Biochemist: The target is an archaeal radical SAM domain protein, with this sequence: MWNLRPDAIAVWKNPVVRERLSWYYKVMNDDMPAKFIICKKIHVDYDKDADLKELWKIHDEKSKVFNEFLEAVKDGKIDIEKIPDASPNFLDLKVDIAYRILESCEFCERKCGVNRAKGEVGVCGVKWPNVHSYFHHYGEEAPLVPSGTIFYGGCNFKCVFCQNHDISQEYPNDGEVVDAKKLASIQEELRLTGARNINHVGGDPTPNLHVILESFKYLNVNVPQLWNSNMYCSVETMKLLREVIDIWLPDLKYGNDRCAERLSLVKNYWSVVTRNIKWAHDWSDIIIRHLVLPNHLECCTKPVLKWIAENCPRALVNIMEQYRPLFKVLKYPEKYKDIARRPTIEEMEEAYKYARDLGIVYEPVS

The starting minibinder is: DERREAYRRFREYFDQFERFYRDHLYDDRRHSSYRFEFDGRVFRFFTASALFRFFEELLRFFLRRFR

Here is the predicted structure of the unmutated complex.
Amino acid sequence: MWNLRPDAIAVWKNPVVRERLSWYYKVMNDDMPAKFIICKKIHVDYDKDADLKELWKIHDEKSKVFNEFLEAVKDGKIDIEKIPDASPNFLDLKVDIAYRILESCEFCERKCGVNRAKGEVGVCGVKWPNVHSYFHHYGEEAPLVPSGTIFYGGCNFKCVFCQNHDISQEYPNDGEVVDAKKLASIQEELRLTGARNINHVGGDPTPNLHVILESFKYLNVNVPQLWNSNMYCSVETMKLLREVIDIWLPDLKYGNDRCAERLSLVKNYWSVVTRNIKWAHDWSDIIIRHLVLPNHLECCTKPVLKWIAENCPRALVNIMEQYRPLFKVLKYPEKYKDIARRPTIEEMEEAYKYARDLGIVYEPVS
Amino acid sequence: DERREAYRRFREYFDQFERFYRDHLYDDRRHSSYRFEFDGRVFRFFTASALFRFFEELLRFFLRRFR
């Protein structure tokens, strides 16, 4: 029963929420198939050992077939339950591409190029796919609750304020090692015990793209797949995720590259992350998270909210007040004194007012 | 009403998790496996650090929501 979060039921009475998250709503209620299920119905002839350029050509052709199939499913013209899984299928191709990319890793825009299949380690710190915890998360945005949340070790960002710094940066490999079958069984347990979605998070899910995609081969329940990420994904990763993610939960943390370089140690943040969020918005249902940092309203919060209003008009936005100085901010408070406190009530009200003036819908998810 | 009932159920959840947490508070094995269940829902932690972090987040969520 939903009595721990009665707003998780009530939120669906809001017609804006119902419209903007309509695909997710239908998948979570078993009225529509999750996108990974549709991928399994699309036959793809390919040589798994072909050049990566050839595999991408085939992938891009099949993305168009997927779009046609998805529209037919939405229109009630295809009963997906009457179509047997194909072999090989579009999901098989995605998995084979992901494992090829892993050999010179370009899952994220750090593009470390290390051979992770041979145990080499990039910035994300991930030696092997591992899970530190999973549970029914009651603290997420109301439409997502209870969220079947999986916390993967490792992260491609080095956020100085990371709330999960133990799993993202300090001990990225200390969790329970998972292969694709184990990860599928975790997803099945979460769904069968009442989760509305599978929420891929952690540090960040991106270092585990390959095993996440492969787990869908063994996943035998219908459940929305939720990508909860900093969105510093490569173009390649975004293309692989496009046809398997039912709802996106991106962070848009900074309004400029200077703040991103200082606070998360990443370059080219704005161009990469806004590219990917715009794509996710155009493809799928989306809730965008913006964590308000003190002293960063003019440089980050306002540019972020303005960009969202102009580029992502279908998004729901969680304007988050939960920032606390943690991790390196506590260790070096003089170095990070601009964020060595929580945002004030006045700062939060200023952010909310700016969002309202832009017509951003934030209340149902904030 | 609905808010009072939500507080009561959340308090029950919190109290059960707090008891579970206190039973495991001083476990310093990094690869310990902890399983908690409430209302048929699963909560699984593979490190003591993950368990500790979850409890802190649960407390903050409770205080923010019902202050």
């Amino acid at each position: 029963m939903w009595n721990l979060r009665p707003d998780a039921i009530a939120v669906w009475k809001n017609p804006v929420v119902r419209e903007r998250l309509s695909w997710y709503y239908k998948v979570m209620n078993d009225d529509m198939p999750a996108k990974f299920i549709i991928c399994k119905k699309i036959h793809v002839d390919y040589d798994k050992d072909a050049d990566l350029k050839e595999l991408w050509k085939i992938h891009d052709e099949k993305s168009k077939v997927f779009n046609e199939f998805l529209e037919a499913v939405k229109d009630g013209k295809i009963d997906i339950e009457k179509i047997p899984d194909a072999s090989p299928n579009f999901l098989d191709l995605k998995v084979d591409i992901a494992y090829r990319i892993l050999e010179s890793c370009e899952f994220c825009e750090r593009k470390c190029g290390v051979n992770r299949a041979k145990g080499e380690v990039g910035v994300c710190g991930v030696k092997w796919p591992n899970v530190h915890s999973y549970f029914h998360h009651y603290g997420e945005e109301a439409p997502l609750v209870p969220s079947g949340t999986i916390f993967y070790g490792g992260c491609n960002f080095k956020c100085v304020f990371c709330q999960n710094h133990d799993i993202s940066q300090e001990y990225p490999n200390d969790g329970e090692v998972v292969d694709a079958k184990k990860l599928a069984s975790i997803q099945e347990e979460l769904r069968l015990t009442g989760a509305r979605n599978i929420n891929h998070v952690g540090g960040d899910p991106t270092p585990n793209l390959h095993v996440i995609l492969e787990s869908f081969k063994y996943l035998n329940v219908n459940v929305p797949q939720l990508w909860n990420s900093n969105m510093y994904c490569s173009v390649e990763t975004m293309k692989l995720l496009r046809e398997v993610i039912d709802i996106w939960l991106p962070d848009l943390k900074y309004g400029n590259d200077r703040c991103a370089e200082r606070l998360s140690l990443v370059k080219n943040y704005w161009s990469v992350v806004t590219r990917n969020i715009k794509w996710a918005h155009d493809w799928s249902d989306i809730i965008i998270r913006h964590l308000v940092l003190p002293n960063h309203l003019e440089c980050c919060t306002k540019p972020v909210l303005k960009w969202i209003a102009e580029n992502c008009p279908r998004a729901l936005v969680n304007i988050m007040e939960q920032y606390r100085p943690l991790f390196k901010v506590l260790k070096y408070p003089e170095k990070y004194k601009d964020i060595a406190r929580r945002p004030t009530i006045e700062e939060m009200e200023e952010a909310y007012k700016y969002a309202r003036d832009l017509g951003i819908v934030y209340e149902p998810v904030s | 009403d609905e808010r009072r009932e939500a507080y009561r159920r959340f308090r029950e959840y919190f109290d059960q998790f707090e008891r579970f947490y206190r039973d495991h508070l001083y476990d310093d094995r990094r690869h310990s496996s902890y399983r908690f269940e409430f209302d048929g829902r699963v909560f699984r932690f593979f490190t003591a650090s993950a368990l500790f972090r979850f409890f802190e987040e649960l407390l903050r969520f409770f205080l923010r929501r019902f202050r």

Structural biologist: All structures and binding changes here are computed predictions, not laboratory measurements.

Biochemist: The first design changes the binder's R to H at position 30 and V to L at position 42. Loop residue R30 touches target Y171 and pairs with D174. V42, in strand 2, contacts target Y134 and E189 and shares a backbone hydrogen bond with H136. Any binding benefit?

Structural biologist: None, the pair is a large predicted liability. L42 keeps those contacts, but H30 makes no steady ones. The lost salt bridge may matter, though neither substitution is isolated.

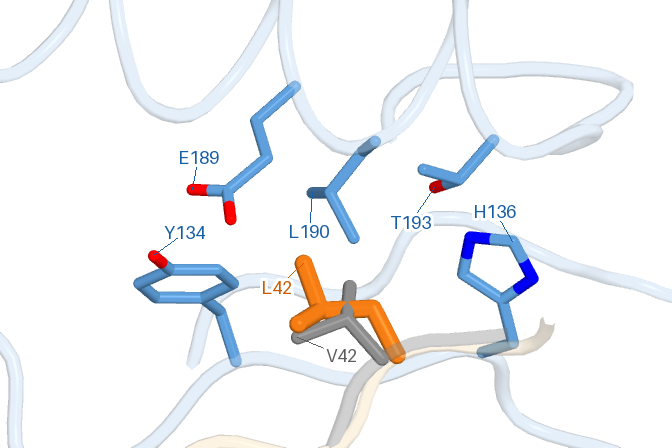
V to L at position 42 near target Y134, H136 and E189, with the old side chain gray, the new one orange and target residues blue. Throughout, dashed lines are the polar contacts of just the one model drawn; the text goes by what most predictions agree on, which may be fewer bonds.

Biochemist: In helix 2, binder R53 lies against target N164 and I167 and forms a salt bridge with D166. Is R to L at position 53 better, worse or the same as the baseline?

Structural biologist: About the same, by prediction. Leucine retains only the N164 contact, so that salt bridge seems dispensable. The baseline stays.

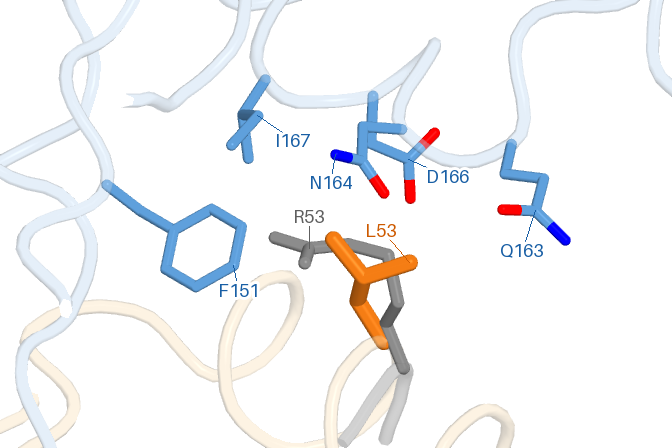
R to L at position 53, near target N164, D166 and I167.

Biochemist: Does binding rise with V to K at position 42, replacing the valine that meets target Y134, H136 and E189?

Structural biologist: No, predicted binding falls sharply. Lysine only grazes these residues, and binder R35 loses its salt bridge to target E189. A compact, strand-favoring side chain probably fits better than a long, charged one.

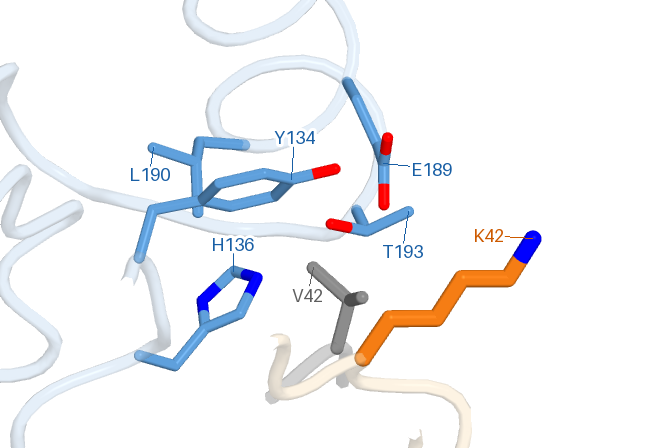
V to K at position 42, near target Y134, H136 and E189.

Biochemist: Rate R to M at position 41 with F to M at position 46. R41, in strand 2, contacts target H136 and hydrogen-bonds to Y138 and the G194 backbone. Loop residue F46 covers target V131, H132, Y134 and E176.

Structural biologist: Most likely very harmful to predicted binding. M41 touches target W2, H136 and Y138 without those hydrogen bonds, M46 loses V131, and binder V42 loses its backbone bond. Either substitution could be loosening the strand pairing.

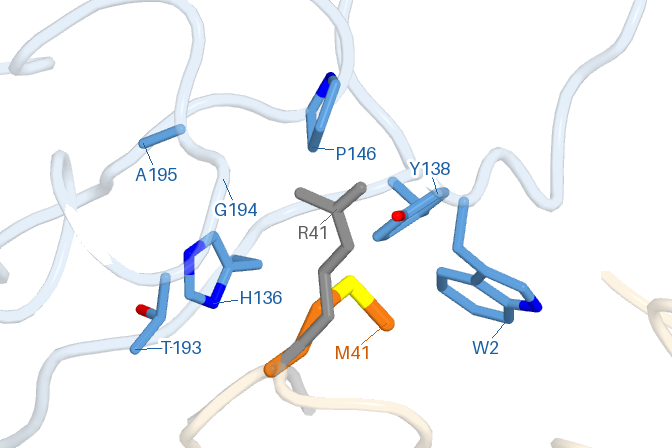
R to M at position 41, near target W2, H136, Y138 and G194.

Biochemist: Assume V to L at position 42, beside target Y134, H136 and E189, comes with R to E at position 67, where the binder's terminal arginine pairs with target E321. Is binding predicted to drop?

Structural biologist: Yes, steeply. L42 keeps its partners, E67 has no stable contact, and binder F43 loses target H136. Leucine is suspect, appearing in two poor designs, but repulsion between E67 and target E321 could contribute.

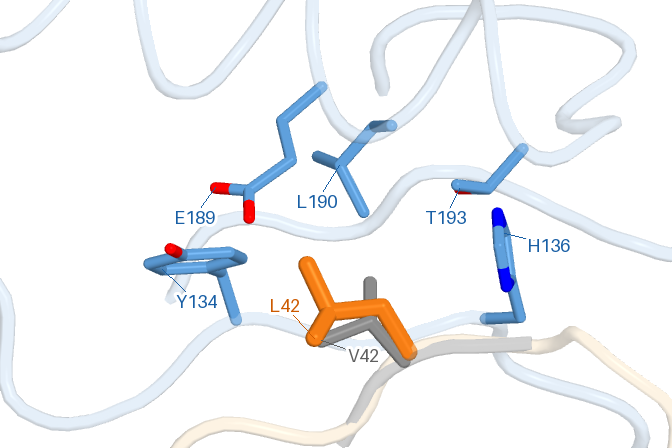
V to L at position 42, beside target Y134, H136 and E189.

Biochemist: Binder F43, in strand 2, rests on target F135 and H136. Could F to L at position 43 boost binding?

Structural biologist: No, it is expected to reduce binding greatly. Leucine holds only F135, while binder R41 and V42 lose hydrogen bonds to target G194 and H136, respectively. The aromatic ring probably helps seat its neighbors.

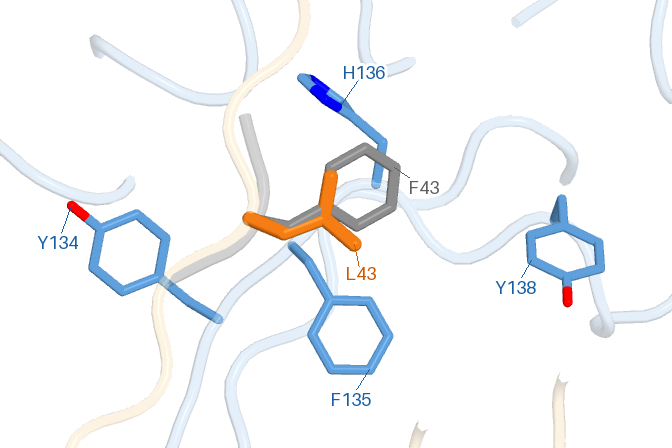
F to L at position 43, near target F135 and H136.

Biochemist: Any benefit from R to E at position 30 with R to A at position 53? These arginines pair with target D174 and D166, respectively.

Structural biologist: None, the computed penalty is large. E30 makes no lasting contact, and A53 only brushes target N164. Since position 53 tolerates leucine, I suspect the negative charge near target D174, although alanine may cost something too.

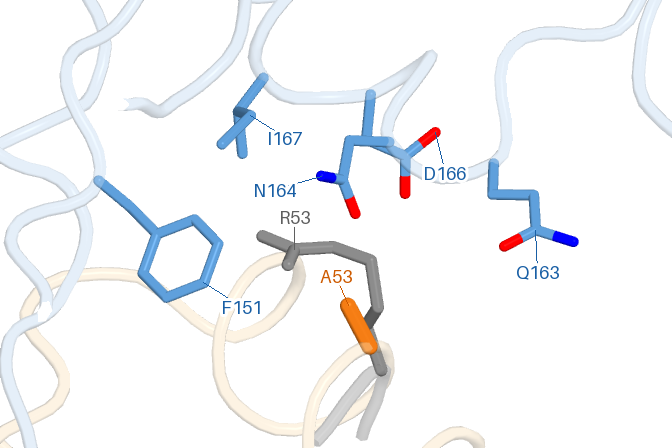
R to A at position 53, near target N164, D166 and I167.

Biochemist: In helix 1, binder E2 just skims target P6. Is E to L at position 2 better, worse or the same?

Structural biologist: About the same in the prediction. Leucine finds no steady partner, which suggests a peripheral position. The starting design remains the baseline.

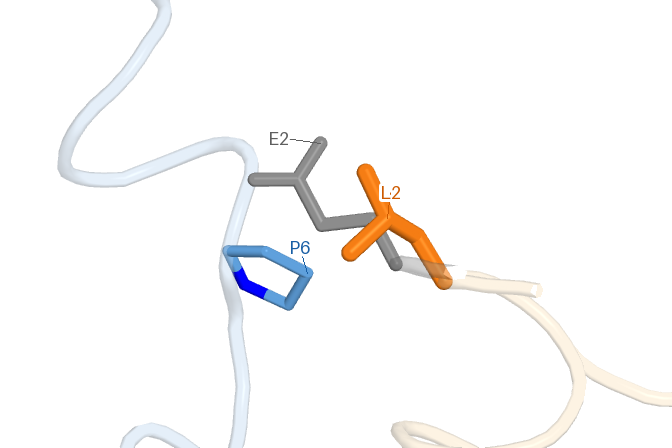
E to L at position 2, near target P6.

Biochemist: Does binding rise after R to T at position 41 and F to Q at position 61? R41 engages target H136, Y138 and G194, while F61, in helix 2, leans on target R5 and G139.

Structural biologist: No, it is predicted to fall a long way. The binder cannot be placed reliably, so there are no contacts to explain the loss or divide the blame.

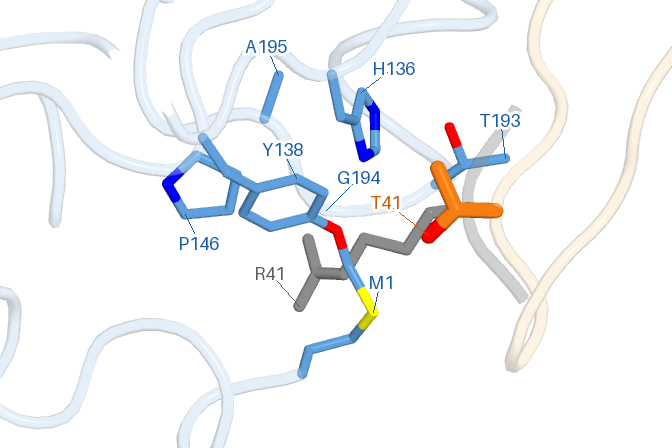
R to T at position 41, near target H136, Y138 and G194.

Biochemist: Rate R to E at position 64, in helix 2, where the arginine touches target Q322.

Structural biologist: Most likely neutral for predicted binding. Glutamate forms a salt bridge with target R324, perhaps just trading one modest contact for another. It is not carried forward.

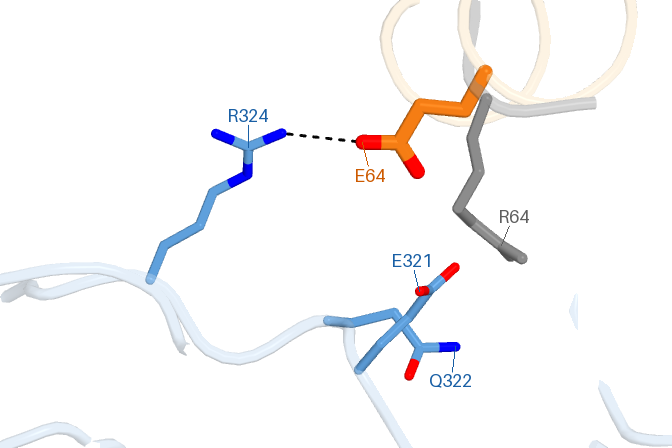
R to E at position 64, near target E321, Q322 and R324.

Biochemist: Assume R to Y at position 67, replacing the arginine paired with target E321. Is binding predicted to drop?

Structural biologist: No, it is predicted to stay about level, and the baseline stands. Tyrosine has no stable contact, so losing this salt bridge alone probably doesn't explain the earlier drop with L42 and E67.

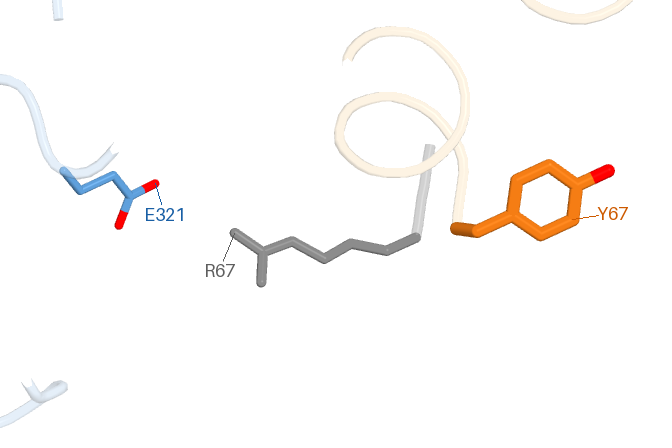
R to Y at position 67, near target E321.

Biochemist: Could R to H at position 41 alone boost binding? That arginine hydrogen-bonds to target Y138 and the G194 backbone.

Structural biologist: No, modelled binding is reduced. Histidine bonds to target H136, Y138 and the T193 backbone but loses G194, and binder V42 and F43 lose some packing. Arginine's reach may let it bond without disturbing the strand.

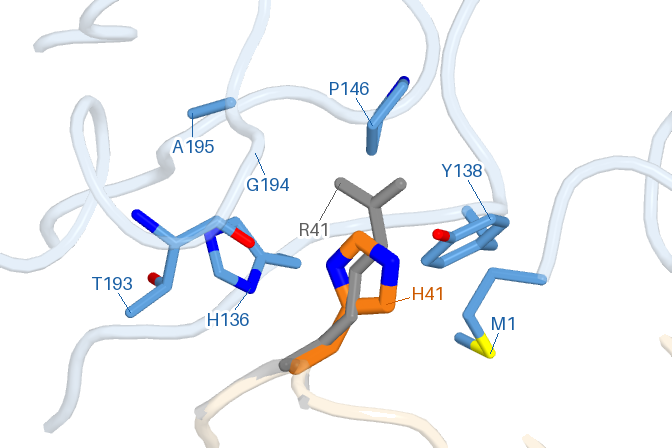
R to H at position 41, near target H136, Y138, T193 and G194.

Biochemist: Any benefit from F to Y at position 14 with T to N at position 47? F14, in helix 1, has no steady target contact, and loop residue T47 grazes target H132 and D174.

Structural biologist: No predicted benefit or harm, so neither is kept. Y14 stays unengaged, while N47 hydrogen-bonds to target H132 and the D174 backbone. Those bonds may merely replace bonds to water.

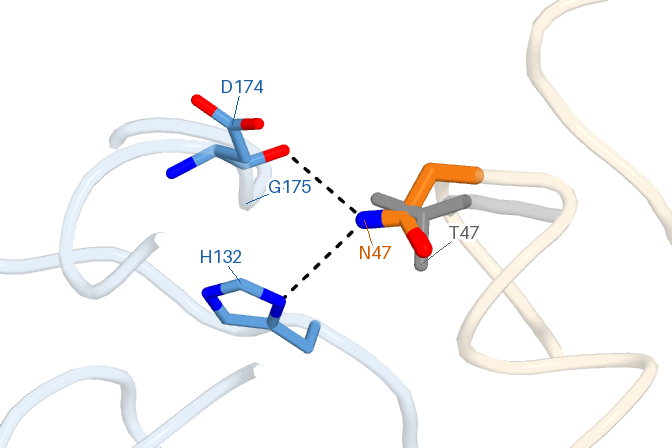
T to N at position 47, near target H132, D174 and G175.

Biochemist: Is R to V at position 44 with S to R at position 49 better, worse or the same? R44, in strand 2, packs against target Y134 and bonds to its backbone. S49, in helix 2, hydrogen-bonds to target D166.

Structural biologist: Better, by prediction, and this becomes the baseline. V44 preserves both Y134 interactions, while R49 reaches target Y171 and forms a salt bridge with D174. Valine may steady the strand while arginine suits the acidic loop, but their contributions cannot be separated.

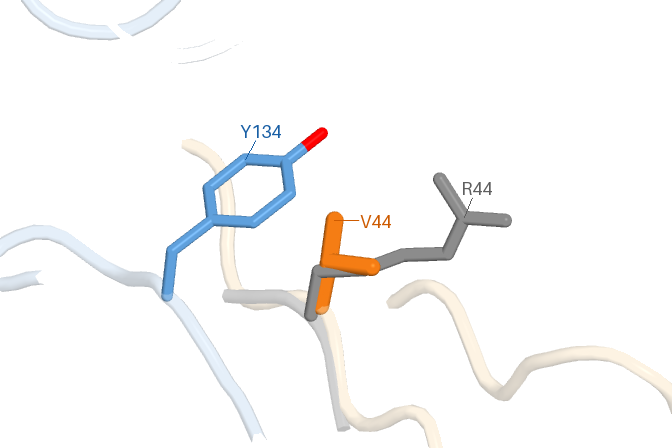
R to V at position 44, near target Y134.

Biochemist: In that baseline, R65 in binder helix 2 only brushes target L4 and P6. Does binding rise after R to Y at position 65?

Structural biologist: Yes, predicted binding rises, and tyrosine joins the baseline. It lies against target R5 and D7 and hydrogen-bonds to D7, while binder R64 gains a salt bridge with target E321. A neutral ring plausibly sits beside R5 more comfortably than another positive charge.

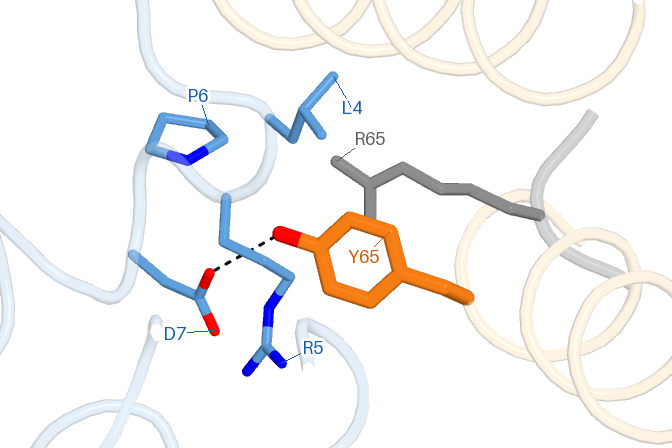
R to Y at position 65, near target L4, R5, P6 and D7.

Biochemist: Rate R to Y at position 53 with Y to S at position 65. R53 now bonds to target D166 and the Q163 backbone, and Y65 holds target R5 and D7.

Structural biologist: Most likely harmful to predicted binding, so neither is kept. Y53 retains the Q163 bond and trades D166 for N164. S65 makes no steady contact, and binder F61 loses target R5. Removing the ring at 65 is a plausible cause, though Y53 may contribute.

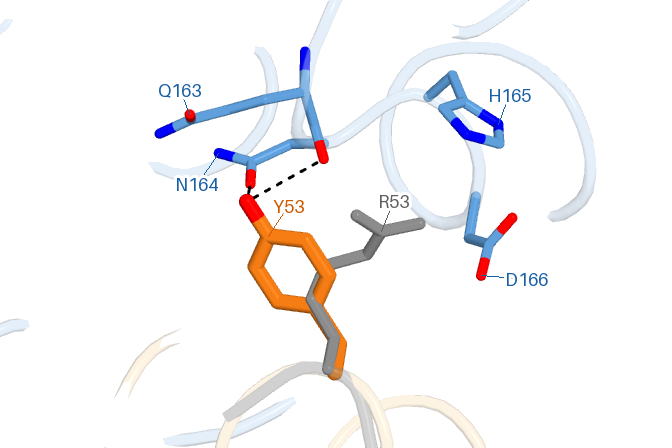
R to Y at position 53, near target Q163, N164 and D166.

Biochemist: Which design is best overall?

Structural biologist: The predictions favor the one combining R to V at position 44, S to R at position 49 and R to Y at position 65: DERREAYRRFREYFDQFERFYRDHLYDDRRHSSYRFEFDGRVFVFFTARALFRFFEELLRFFLRYFR

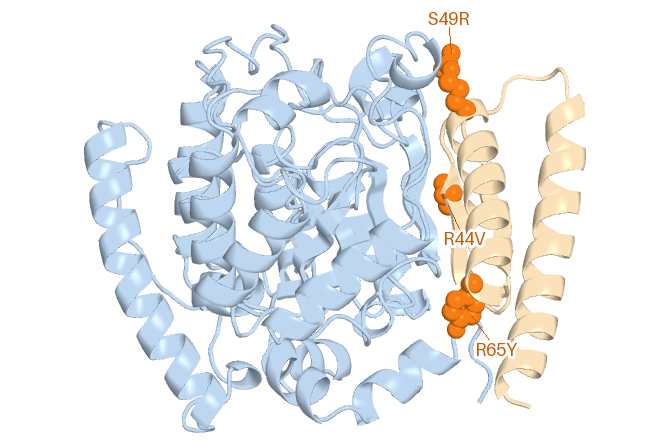
The whole final complex, with the target pale blue, the binder pale orange and side chains that differ from the start as orange spheres.

Biochemist: What does this target want from a binder?

Structural biologist: The predictions favor a binder strand paired along target H132 to H136, with a long hydrogen-bonding arginine at 41, compact valine at 42 and an aromatic ring at 43. Binder V44, F45 and F46 continue that surface. In helix 2, they favor tyrosine at 65 against target R5 and D7 and, together with V44, arginine at 49 facing target Y171 and D174, the residues binder R30 contacts at the start.

Binder positions 2, 53, 64 and 67 each tolerate a single substitution, and extra polar contacts do not guarantee a predicted gain. Avoid lysine at 42, leucine at 43 and shorter replacements for R41. Be wary also of leucine at 42 and of replacing R30, F46 or F61, although that evidence comes only from paired substitutions.